# Edits to a minibinder against a DUF3795 domain-containing protein

The target was a DUF3795 domain-containing protein from Uliginosibacterium sp.

Target sequence: MNKELIAYCGLYCGGCRVYQATQAGKPEHYEDGSPMVCTGCRSLGPVAAWCDTQCAIKQCCRDRGVDNCLACDDNPCDKMTGFMQDPAYPYHLEVQDNMTRLREIGPDAWVRAMEARYRCKACAQTFNWFERTCSACGQPTP

Starting binder sequence: SLFSGMSKEEIFDYIYDKIVEFLEEKGLYEYAELAEELRDEMWDFFEDYYDRYGPQPLSQAGLRLFEYVFKEIGDEREGYRIDREFVKFLQ

Structure prediction before any mutation:
Amino acid sequence: MNKELIAYCGLYCGGCRVYQATQAGKPEHYEDGSPMVCTGCRSLGPVAAWCDTQCAIKQCCRDRGVDNCLACDDNPCDKMTGFMQDPAYPYHLEVQDNMTRLREIGPDAWVRAMEARYRCKACAQTFNWFERTCSACGQPTP
Amino acid sequence: SLFSGMSKEEIFDYIYDKIVEFLEEKGLYEYAELAEELRDEMWDFFEDYYDRYGPQPLSQAGLRLFEYVFKEIGDEREGYRIDREFVKFLQ
Repeated sequence: MNKELIAYCGLYCGGCRVYQATQAGKPEHYEDGSPMVCTGCRSLGPVAAWCDTQCAIKQCCRDRGVDNCLACDDNPCDKMTGFMQDPAYPYHLEVQDNMTRLREIGPDAWVRAMEARYRCKACAQTFNWFERTCSACGQPTP
Repeated sequence: SLFSGMSKEEIFDYIYDKIVEFLEEKGLYEYAELAEELRDEMWDFFEDYYDRYGPQPLSQAGLRLFEYVFKEIGDEREGYRIDREFVKFLQ
């Protein structure tokens, strides 16, 4: 169903600023002026350049034939540990729990839960992975 | 600019021919035959992709069409196994 919103790494693509801008019809741009368009790393649409060609987690999952890292006997490996502990991206800490939940409830329920998680409880505006406060109403985000 | 001087029909024909050629060079003749049977579906996919998203790099457009073929065949796993080789072949 909405498997395209489930990144190989366990992130929810609906929380991505680039994805959200693409869906709004107002894509961001790279320095050379080309549009930064992403429809999810599993999708058949455009994918942001780094996610398409340089994401080691995606490449490893495809090479090993696993849907995500929970199915891998080496998990957690250095790639996953480095990804989770990158201080520039605090939300990466969640990916193992996200993938565990995906296994427990399945992709359709997972996407619904994630959409609800990234919607402000007070004003229903969608926020992104980096936000700790809803930009529309100022309420804390989970 | 990418695809300078080529129509979207010419770009599609180029990528389509490269997909079939690649599969035959890999000895994957059954997949090559299935790709040939899917040519009209591949065009419909490519036209929608191009009209919706505009010109994209050849390698990315080629990869999406390649992935589409293996999804339609019902063997995404095999497609993922060889798609990086296809992208190099396309270059």

All structures and changes in binding described here were predicted by computation, and none was measured.

1. The binder edit p.Glu36Tyr raised computed binding above that of the starting design, the first parent. Neither side chain at this helix 2 position made a lasting contact with the target. Elsewhere, binder Gln60 came to rest against target Pro46, but the contacts did not show how the edit led to this. The mutant became the parent.

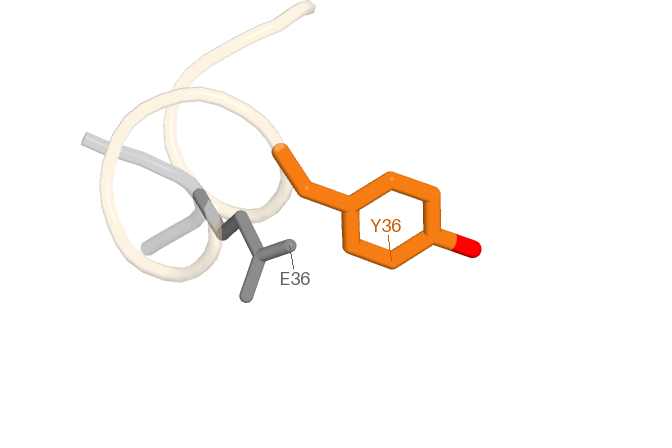
Close-up of p.Glu36Tyr, with the old side chain gray and the new one orange; target residues, blue in these views, are too distant to appear here. Each close-up shows one of several predicted models, with close polar atoms joined by dashes; only those that persist from model to model count as bonds in the text.

2. With p.Glu25Arg + p.Leu63Lys, predicted affinity was higher. Binder Leu63, in helix 3, had only grazed target Asp52, whereas lysine formed a salt bridge with it and a hydrogen bond to its backbone. Binder Gln60 lost its own hydrogen bond to that aspartate, and position 25, in helix 1, stayed clear of the target. The new charge pair was the likelier cause, although the edits were not tested apart. Both were carried forward.

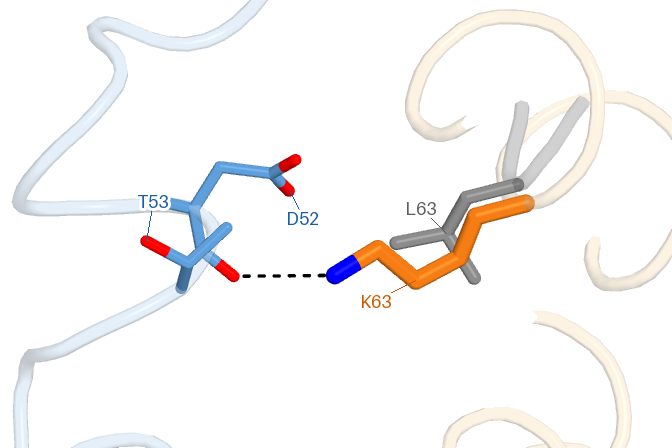
The p.Leu63Lys edit beside target Asp52 and Thr53.

3. The p.Glu30Asp mutant was about as likely to bind as the parent, by the model. The edit shortened a helix 2 side chain while keeping its negative charge, and neither form engaged the target steadily. The parent was retained.

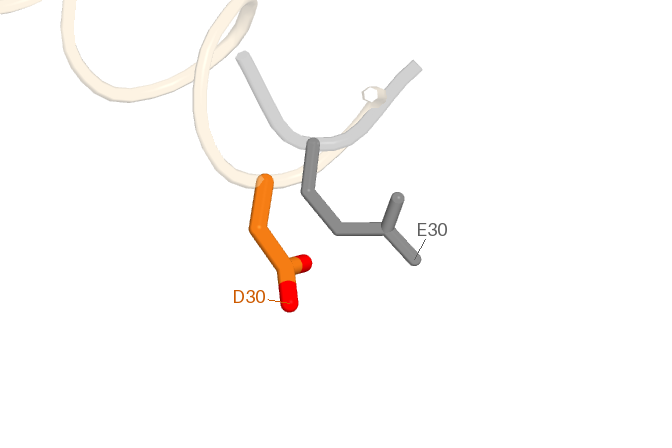
The p.Glu30Asp edit, with no target residue near enough to be drawn.

4. For p.Tyr49Val + p.Gln60Lys, computed binding fell sharply. In the parent, Tyr49 of helix 2 lay against target Gly45 and Pro46, while Gln60 of helix 3 touched target Pro46 and Asp52 and hydrogen-bonded to the backbone of target Val47. The mutant could not be placed reliably on the target. Loss of the broad ring, loss of the neutral amide, or both may have weakened the fit to this target loop. Neither edit was kept.

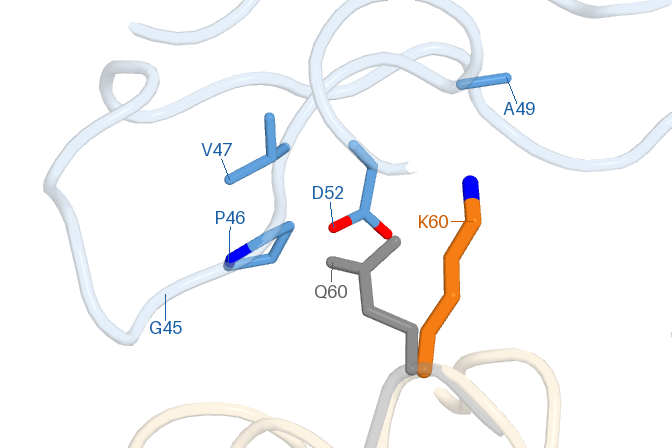
The p.Gln60Lys edit with target Gly45, Pro46, Val47, Ala49 and Asp52.

5. The edit p.Gln56Ala gave a much lower predicted affinity. Binder Gln56, in helix 3, had leaned on target Pro46, and the mutant had no dependable bound arrangement. In this parent, a methyl group may have been too short to replace that contact. The edit was set aside.

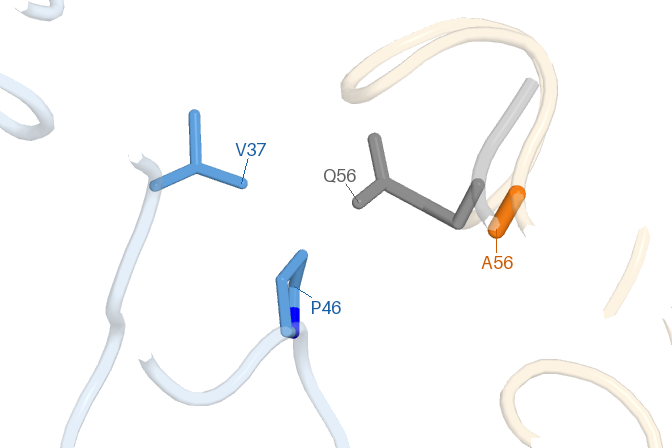
The p.Gln56Ala edit near target Val37 and Pro46.

6. With p.Pro57Gly, the binder was more likely to bind, by the model. The helix 3 proline had made no stable target contact, and glycine only brushed target Pro46, but the surrounding interface shifted. Binder Gln56 moved from target Pro46 to Pro35, binder Tyr53 reached target Gly45, and binder Arg77 hydrogen-bonded to the backbone of target Asp63. Packing was lost between binder Gln60 and target Asp52, and between binder Arg84 and target Gln59. Removing the rigid proline ring may have let the binder settle differently. This mutant became the parent.

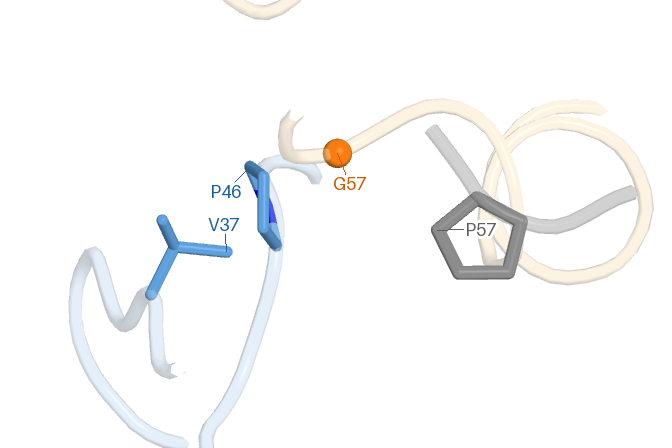
The p.Pro57Gly edit near target Val37 and Pro46, with the old binder laid onto the new pose.

7. After p.Phe45His, computed binding went down steeply. Binder Phe45, in helix 2, had packed against target Leu44, and the mutant's position on the target was uncertain. Histidine is smaller and more polar than phenylalanine, and probably made a poorer partner for the nonpolar leucine. Phe45 was retained.

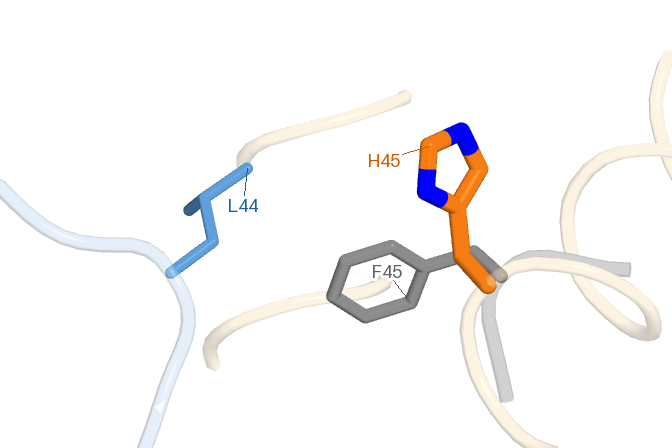
The p.Phe45His edit beside target Leu44, with the mutant laid onto the parent's pose.

8. The pair p.Glu24Lys + p.Gln56Ala raised predicted affinity. Binder position 24, in helix 1, reversed its charge without engaging the target, and Ala56 kept the contact that glutamine had made with target Pro35. The same alanine edit had fared very badly in mutant 5, before p.Pro57Gly, when residue 56 lay against target Pro46. Its new setting may have suited a short side chain, but the contacts did not explain the gain, and neither edit could be credited alone. Both passed into the parent.

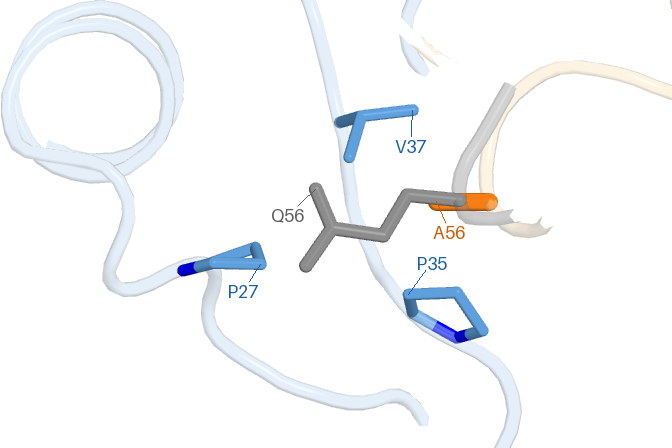
The p.Gln56Ala edit with target Pro27, Pro35 and Val37.

9. The p.Phe45Leu mutant was far less likely to bind, by the model. No trustworthy complex emerged once the binder's ring against target Leu44 was replaced. Since leucine is also nonpolar, hydrophobicity alone appeared insufficient, and the size and flat face of phenylalanine probably mattered. The parent was unchanged.

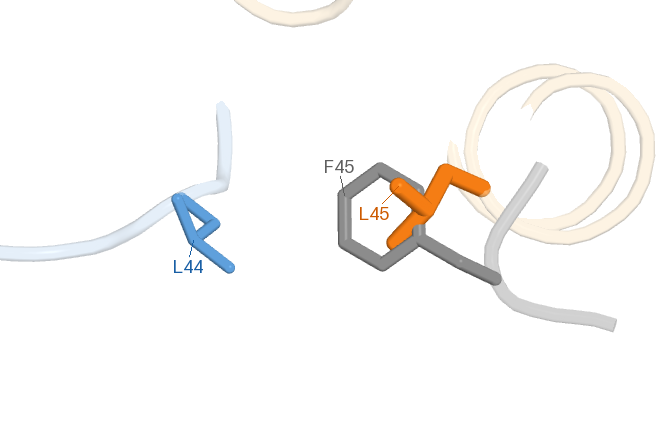
The p.Phe45Leu edit next to target Leu44.

10. With p.Lys71Phe, predicted affinity was much lower. Binder Lys71, in helix 3, had made only glancing contact with target Leu44, and the mutant could not be positioned with confidence. So slight a contact did not explain the loss, though the bulky ring or the missing charge may have contributed. The edit was dropped.

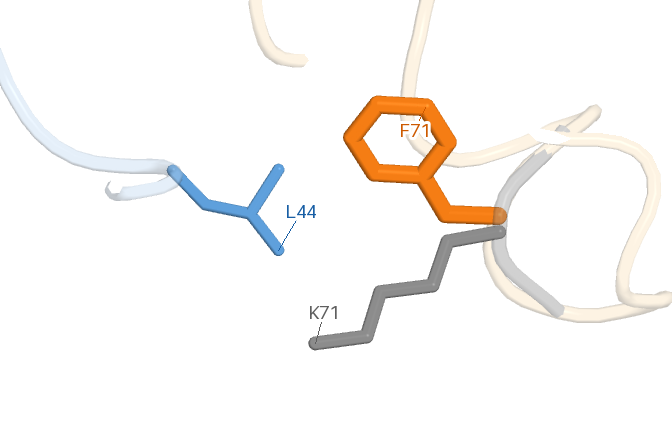
The p.Lys71Phe edit next to target Leu44.

11. Combining p.Gln60Val + p.Arg77Gln sent computed binding far down. Binder Gln60 had touched target Pro46 and hydrogen-bonded to the backbone of target Val47. Binder Arg77, in helix 4, had bonded to the backbone of target Asp63 and rested on target Gly65. The mutant's contacts could not be assigned reliably. A valine side chain cannot hydrogen-bond, and glutamine lacks the reach and charge of arginine, so either edit could have been responsible. Neither was kept.

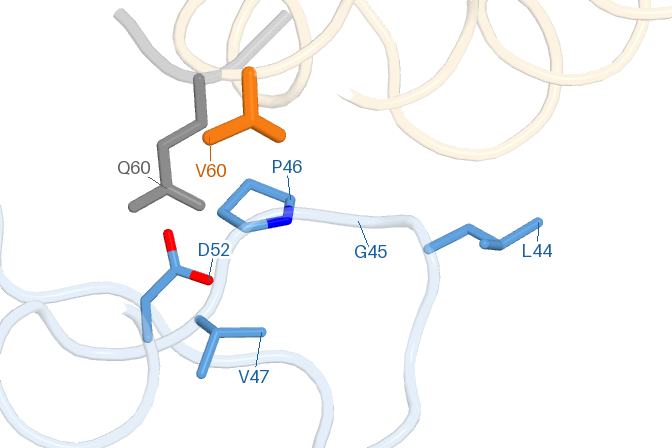
The p.Gln60Val edit with target Leu44, Gly45, Pro46, Val47 and Asp52.

12. The edit p.Tyr68Phe left predicted affinity essentially unchanged. Both rings at this helix 3 position lay against target Leu44, which suggested that the hydroxyl contributed little. The parent kept Tyr68.

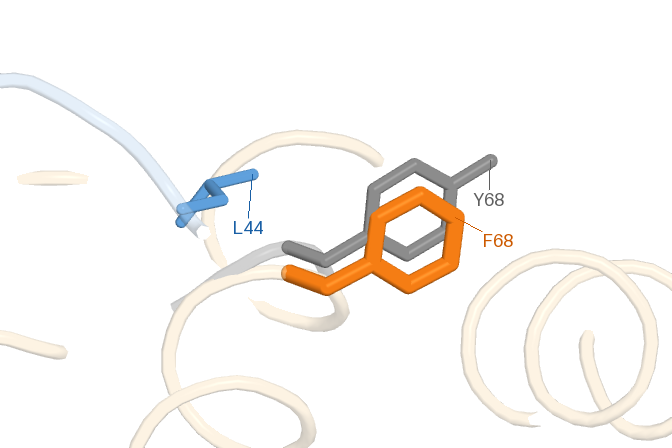
The p.Tyr68Phe edit beside target Leu44.

13. With p.Asp83Glu, computed binding went up. Binder Asp83, in helix 4, had formed a salt bridge with target Arg62 in the starting design but scarcely reached it in the parent. Glutamate restored the bridge, presumably because its extra methylene brought the carboxylate within range. The mutant became the parent.

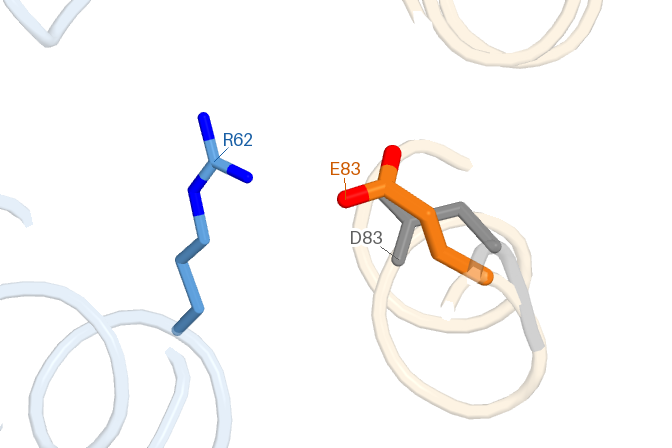
The p.Asp83Glu edit beside target Arg62.

14. For p.Gln60Trp, predicted affinity was far below the parent's. Binder Gln60 had fitted against target Pro46 while hydrogen-bonding to the backbone of target Val47, and no well-defined complex was obtained with tryptophan. The large indole probably could not reproduce this close polar fit. Unlike mutants 4 and 11, this one isolated position 60, and glutamine was retained.

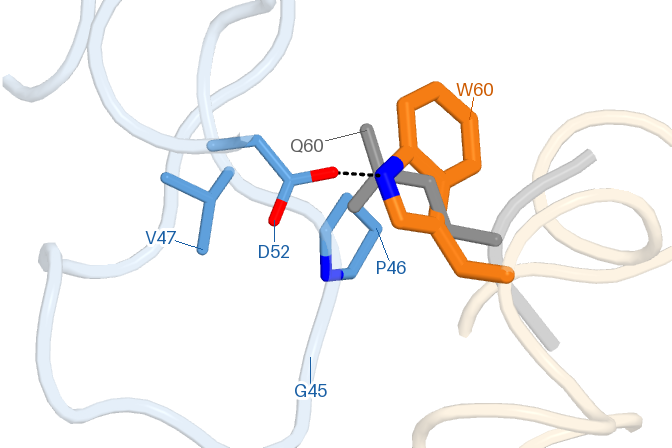
The p.Gln60Trp edit with target Gly45, Pro46, Val47 and Asp52.

15. The p.Arg64Leu + p.Glu67Tyr mutant was much less likely to bind, by the model. In helix 3 of the parent, Arg64 lay along target Leu44 and Gly45 and formed a salt bridge with target Asp52, while binder Glu67 paired with target Arg62. The mutant's placement was unreliable. Uncharged replacements could sustain neither salt bridge, a plausible cause, although the share of each edit was unknown. Both were discarded.

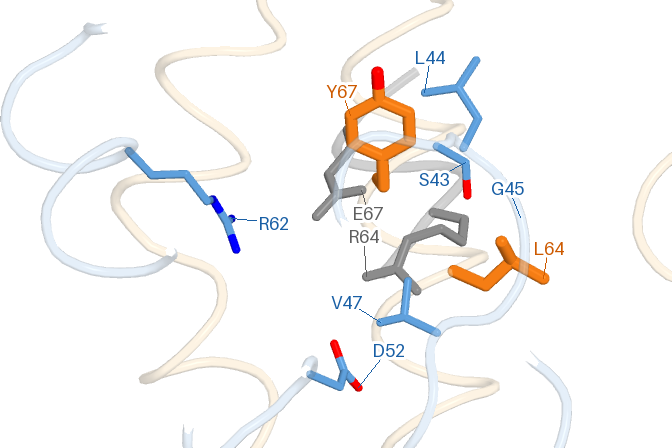
The p.Arg64Leu + p.Glu67Tyr edits with target residues including Leu44, Gly45, Asp52 and Arg62.

16. Following p.Ala56Met, computed binding dropped a long way. Methionine lay against target Val37 and Pro46, whereas alanine had met target Pro35. Binder Tyr53 lost contact with target Gly45, as did binder Tyr68 with target Leu44, and binder Arg77 switched its hydrogen bond from the backbone of target Asp63 to that of Gly65. Binder Arg84 gained packing with target Gln59 and a salt bridge with target Asp63. The long nonpolar side chain seemed to shift the binder into a less favorable position despite these new contacts. Ala56 stayed.

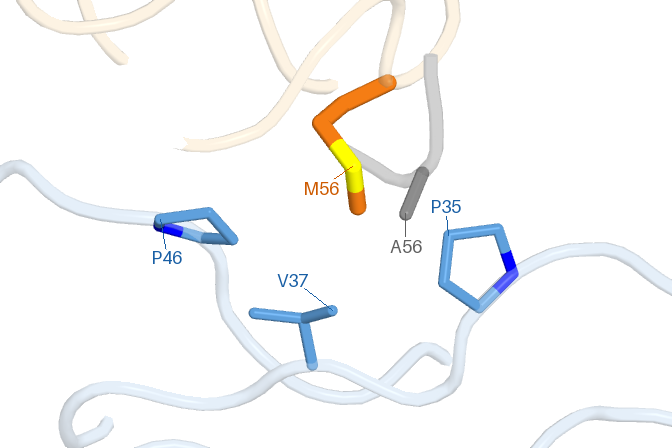
The p.Ala56Met edit near target Pro35, Val37 and Pro46, with the old binder laid onto the new pose.

17. The edit p.Glu83Ala lowered predicted affinity greatly. The salt bridge to target Arg62 disappeared, and alanine made no lasting contact in its place. Together with mutant 13, this suggested that binder position 83 needed an acidic side chain with enough reach. The parent was retained.

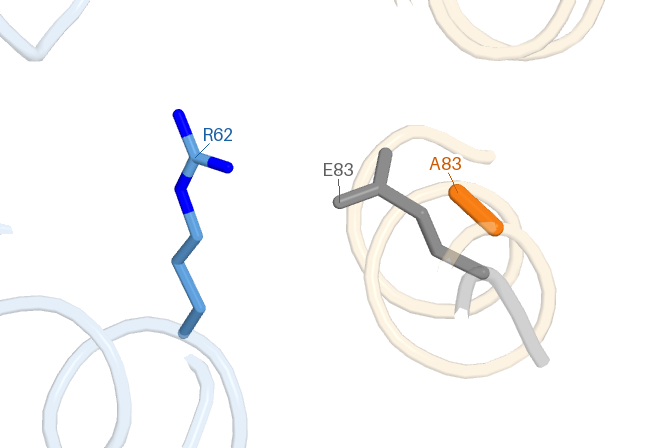
The p.Glu83Ala edit beside target Arg62.

18. With p.Phe45Ile + p.Ala56Gly, binding was far less likely, by the model. The edits removed the binder's ring against target Leu44 and its methyl group against target Pro35, and the bound arrangement was left in doubt. The result matched the other replacements of Phe45, but glycine, which also tends to loosen helices, could have contributed. Neither edit was carried forward.

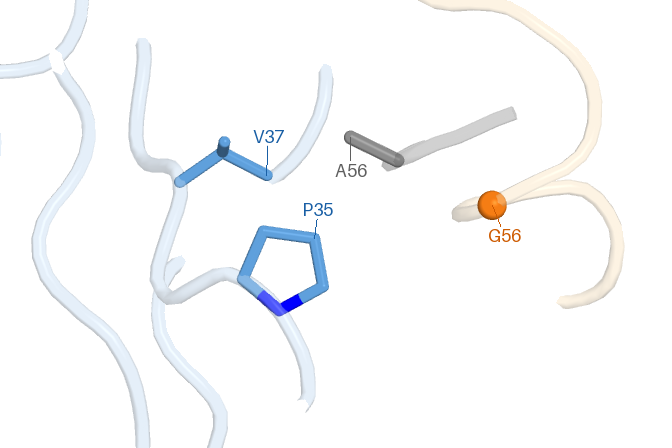
The p.Ala56Gly edit near target Pro35 and Val37, with the mutant laid onto the parent's pose.

19. For p.Ala56Leu + p.Arg77Lys, computed binding went down. Binder Leu56 kept contact with target Pro35 and extended to Val37 and Pro46. Binder Lys77 still touched target Gly65 but left target Arg64, and hydrogen-bonded to the backbone of target Gly65 instead of Asp63. Binder Arg84 gained contacts with target Gln59 and Asp63, while binder Tyr53 and Lys63 lost their packing against target Gly45 and Asp52, respectively. The resemblance to mutant 16 hinted at nonpolar bulk at position 56 as a cause, although the edits were not separated. The parent stood.

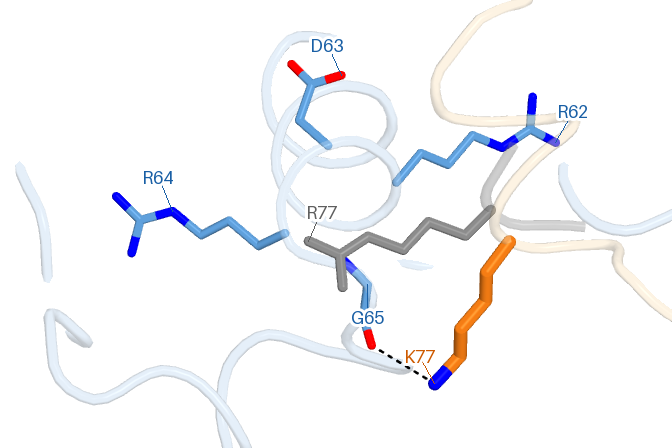
The p.Arg77Lys edit with target Arg62, Asp63, Arg64 and Gly65.

The best design was mutant 13, which carried p.Glu24Lys + p.Glu25Arg + p.Glu36Tyr + p.Gln56Ala + p.Pro57Gly + p.Leu63Lys + p.Asp83Glu. Its predicted affinity was far higher than that of the starting design, and its interface was modelled with confidence.

Final binder sequence: SLFSGMSKEEIFDYIYDKIVEFLKRKGLYEYAELAYELRDEMWDFFEDYYDRYGPAGLSQAGKRLFEYVFKEIGDEREGYRIEREFVKFLQ

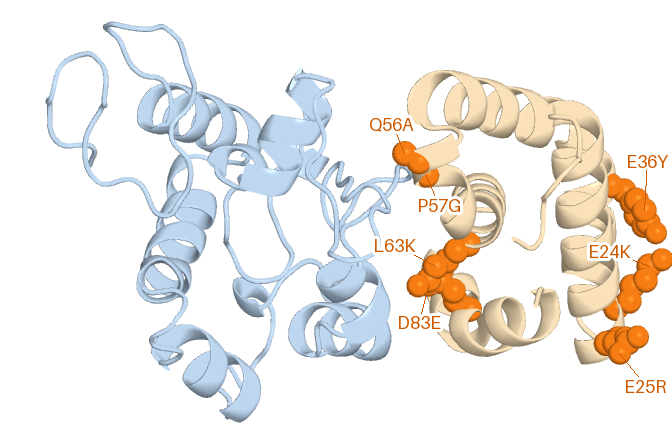
The whole final complex, with the target pale blue, the binder pale orange and the side chains that differ from the start as orange spheres.

Against the target loop from Leu44 to Val47, the predictions favored aromatic cover and a hydrogen bond to the backbone. Binder Phe45 and Tyr68 met target Leu44, with phenylalanine preferred at 45 and either tyrosine or phenylalanine accepted at 68. Binder Tyr49 and Tyr53 covered target Gly45 and Pro46, although neither was tested alone, and binder Gln60 supplied the bond to target Val47. Nearby, the favored combination was alanine at binder position 56, against target Pro35, with glycine at 57.

Around that loop, the predictions favored complementary charges with enough reach: binder Lys63 and Arg64 for target Asp52, and binder Glu67 and Glu83 for target Arg62, which binder Tyr80 also touched. Binder Arg77 bonded to the backbone of target Asp63. The predictions disfavored replacing binder Phe45 or Gln60, removing the charge at 83 or those at 64 and 67 together, and placing phenylalanine at 71. At binder position 56, they disfavored large nonpolar side chains, and also alanine in the parent that still had Pro57, so an edit there is best judged together with its neighbors.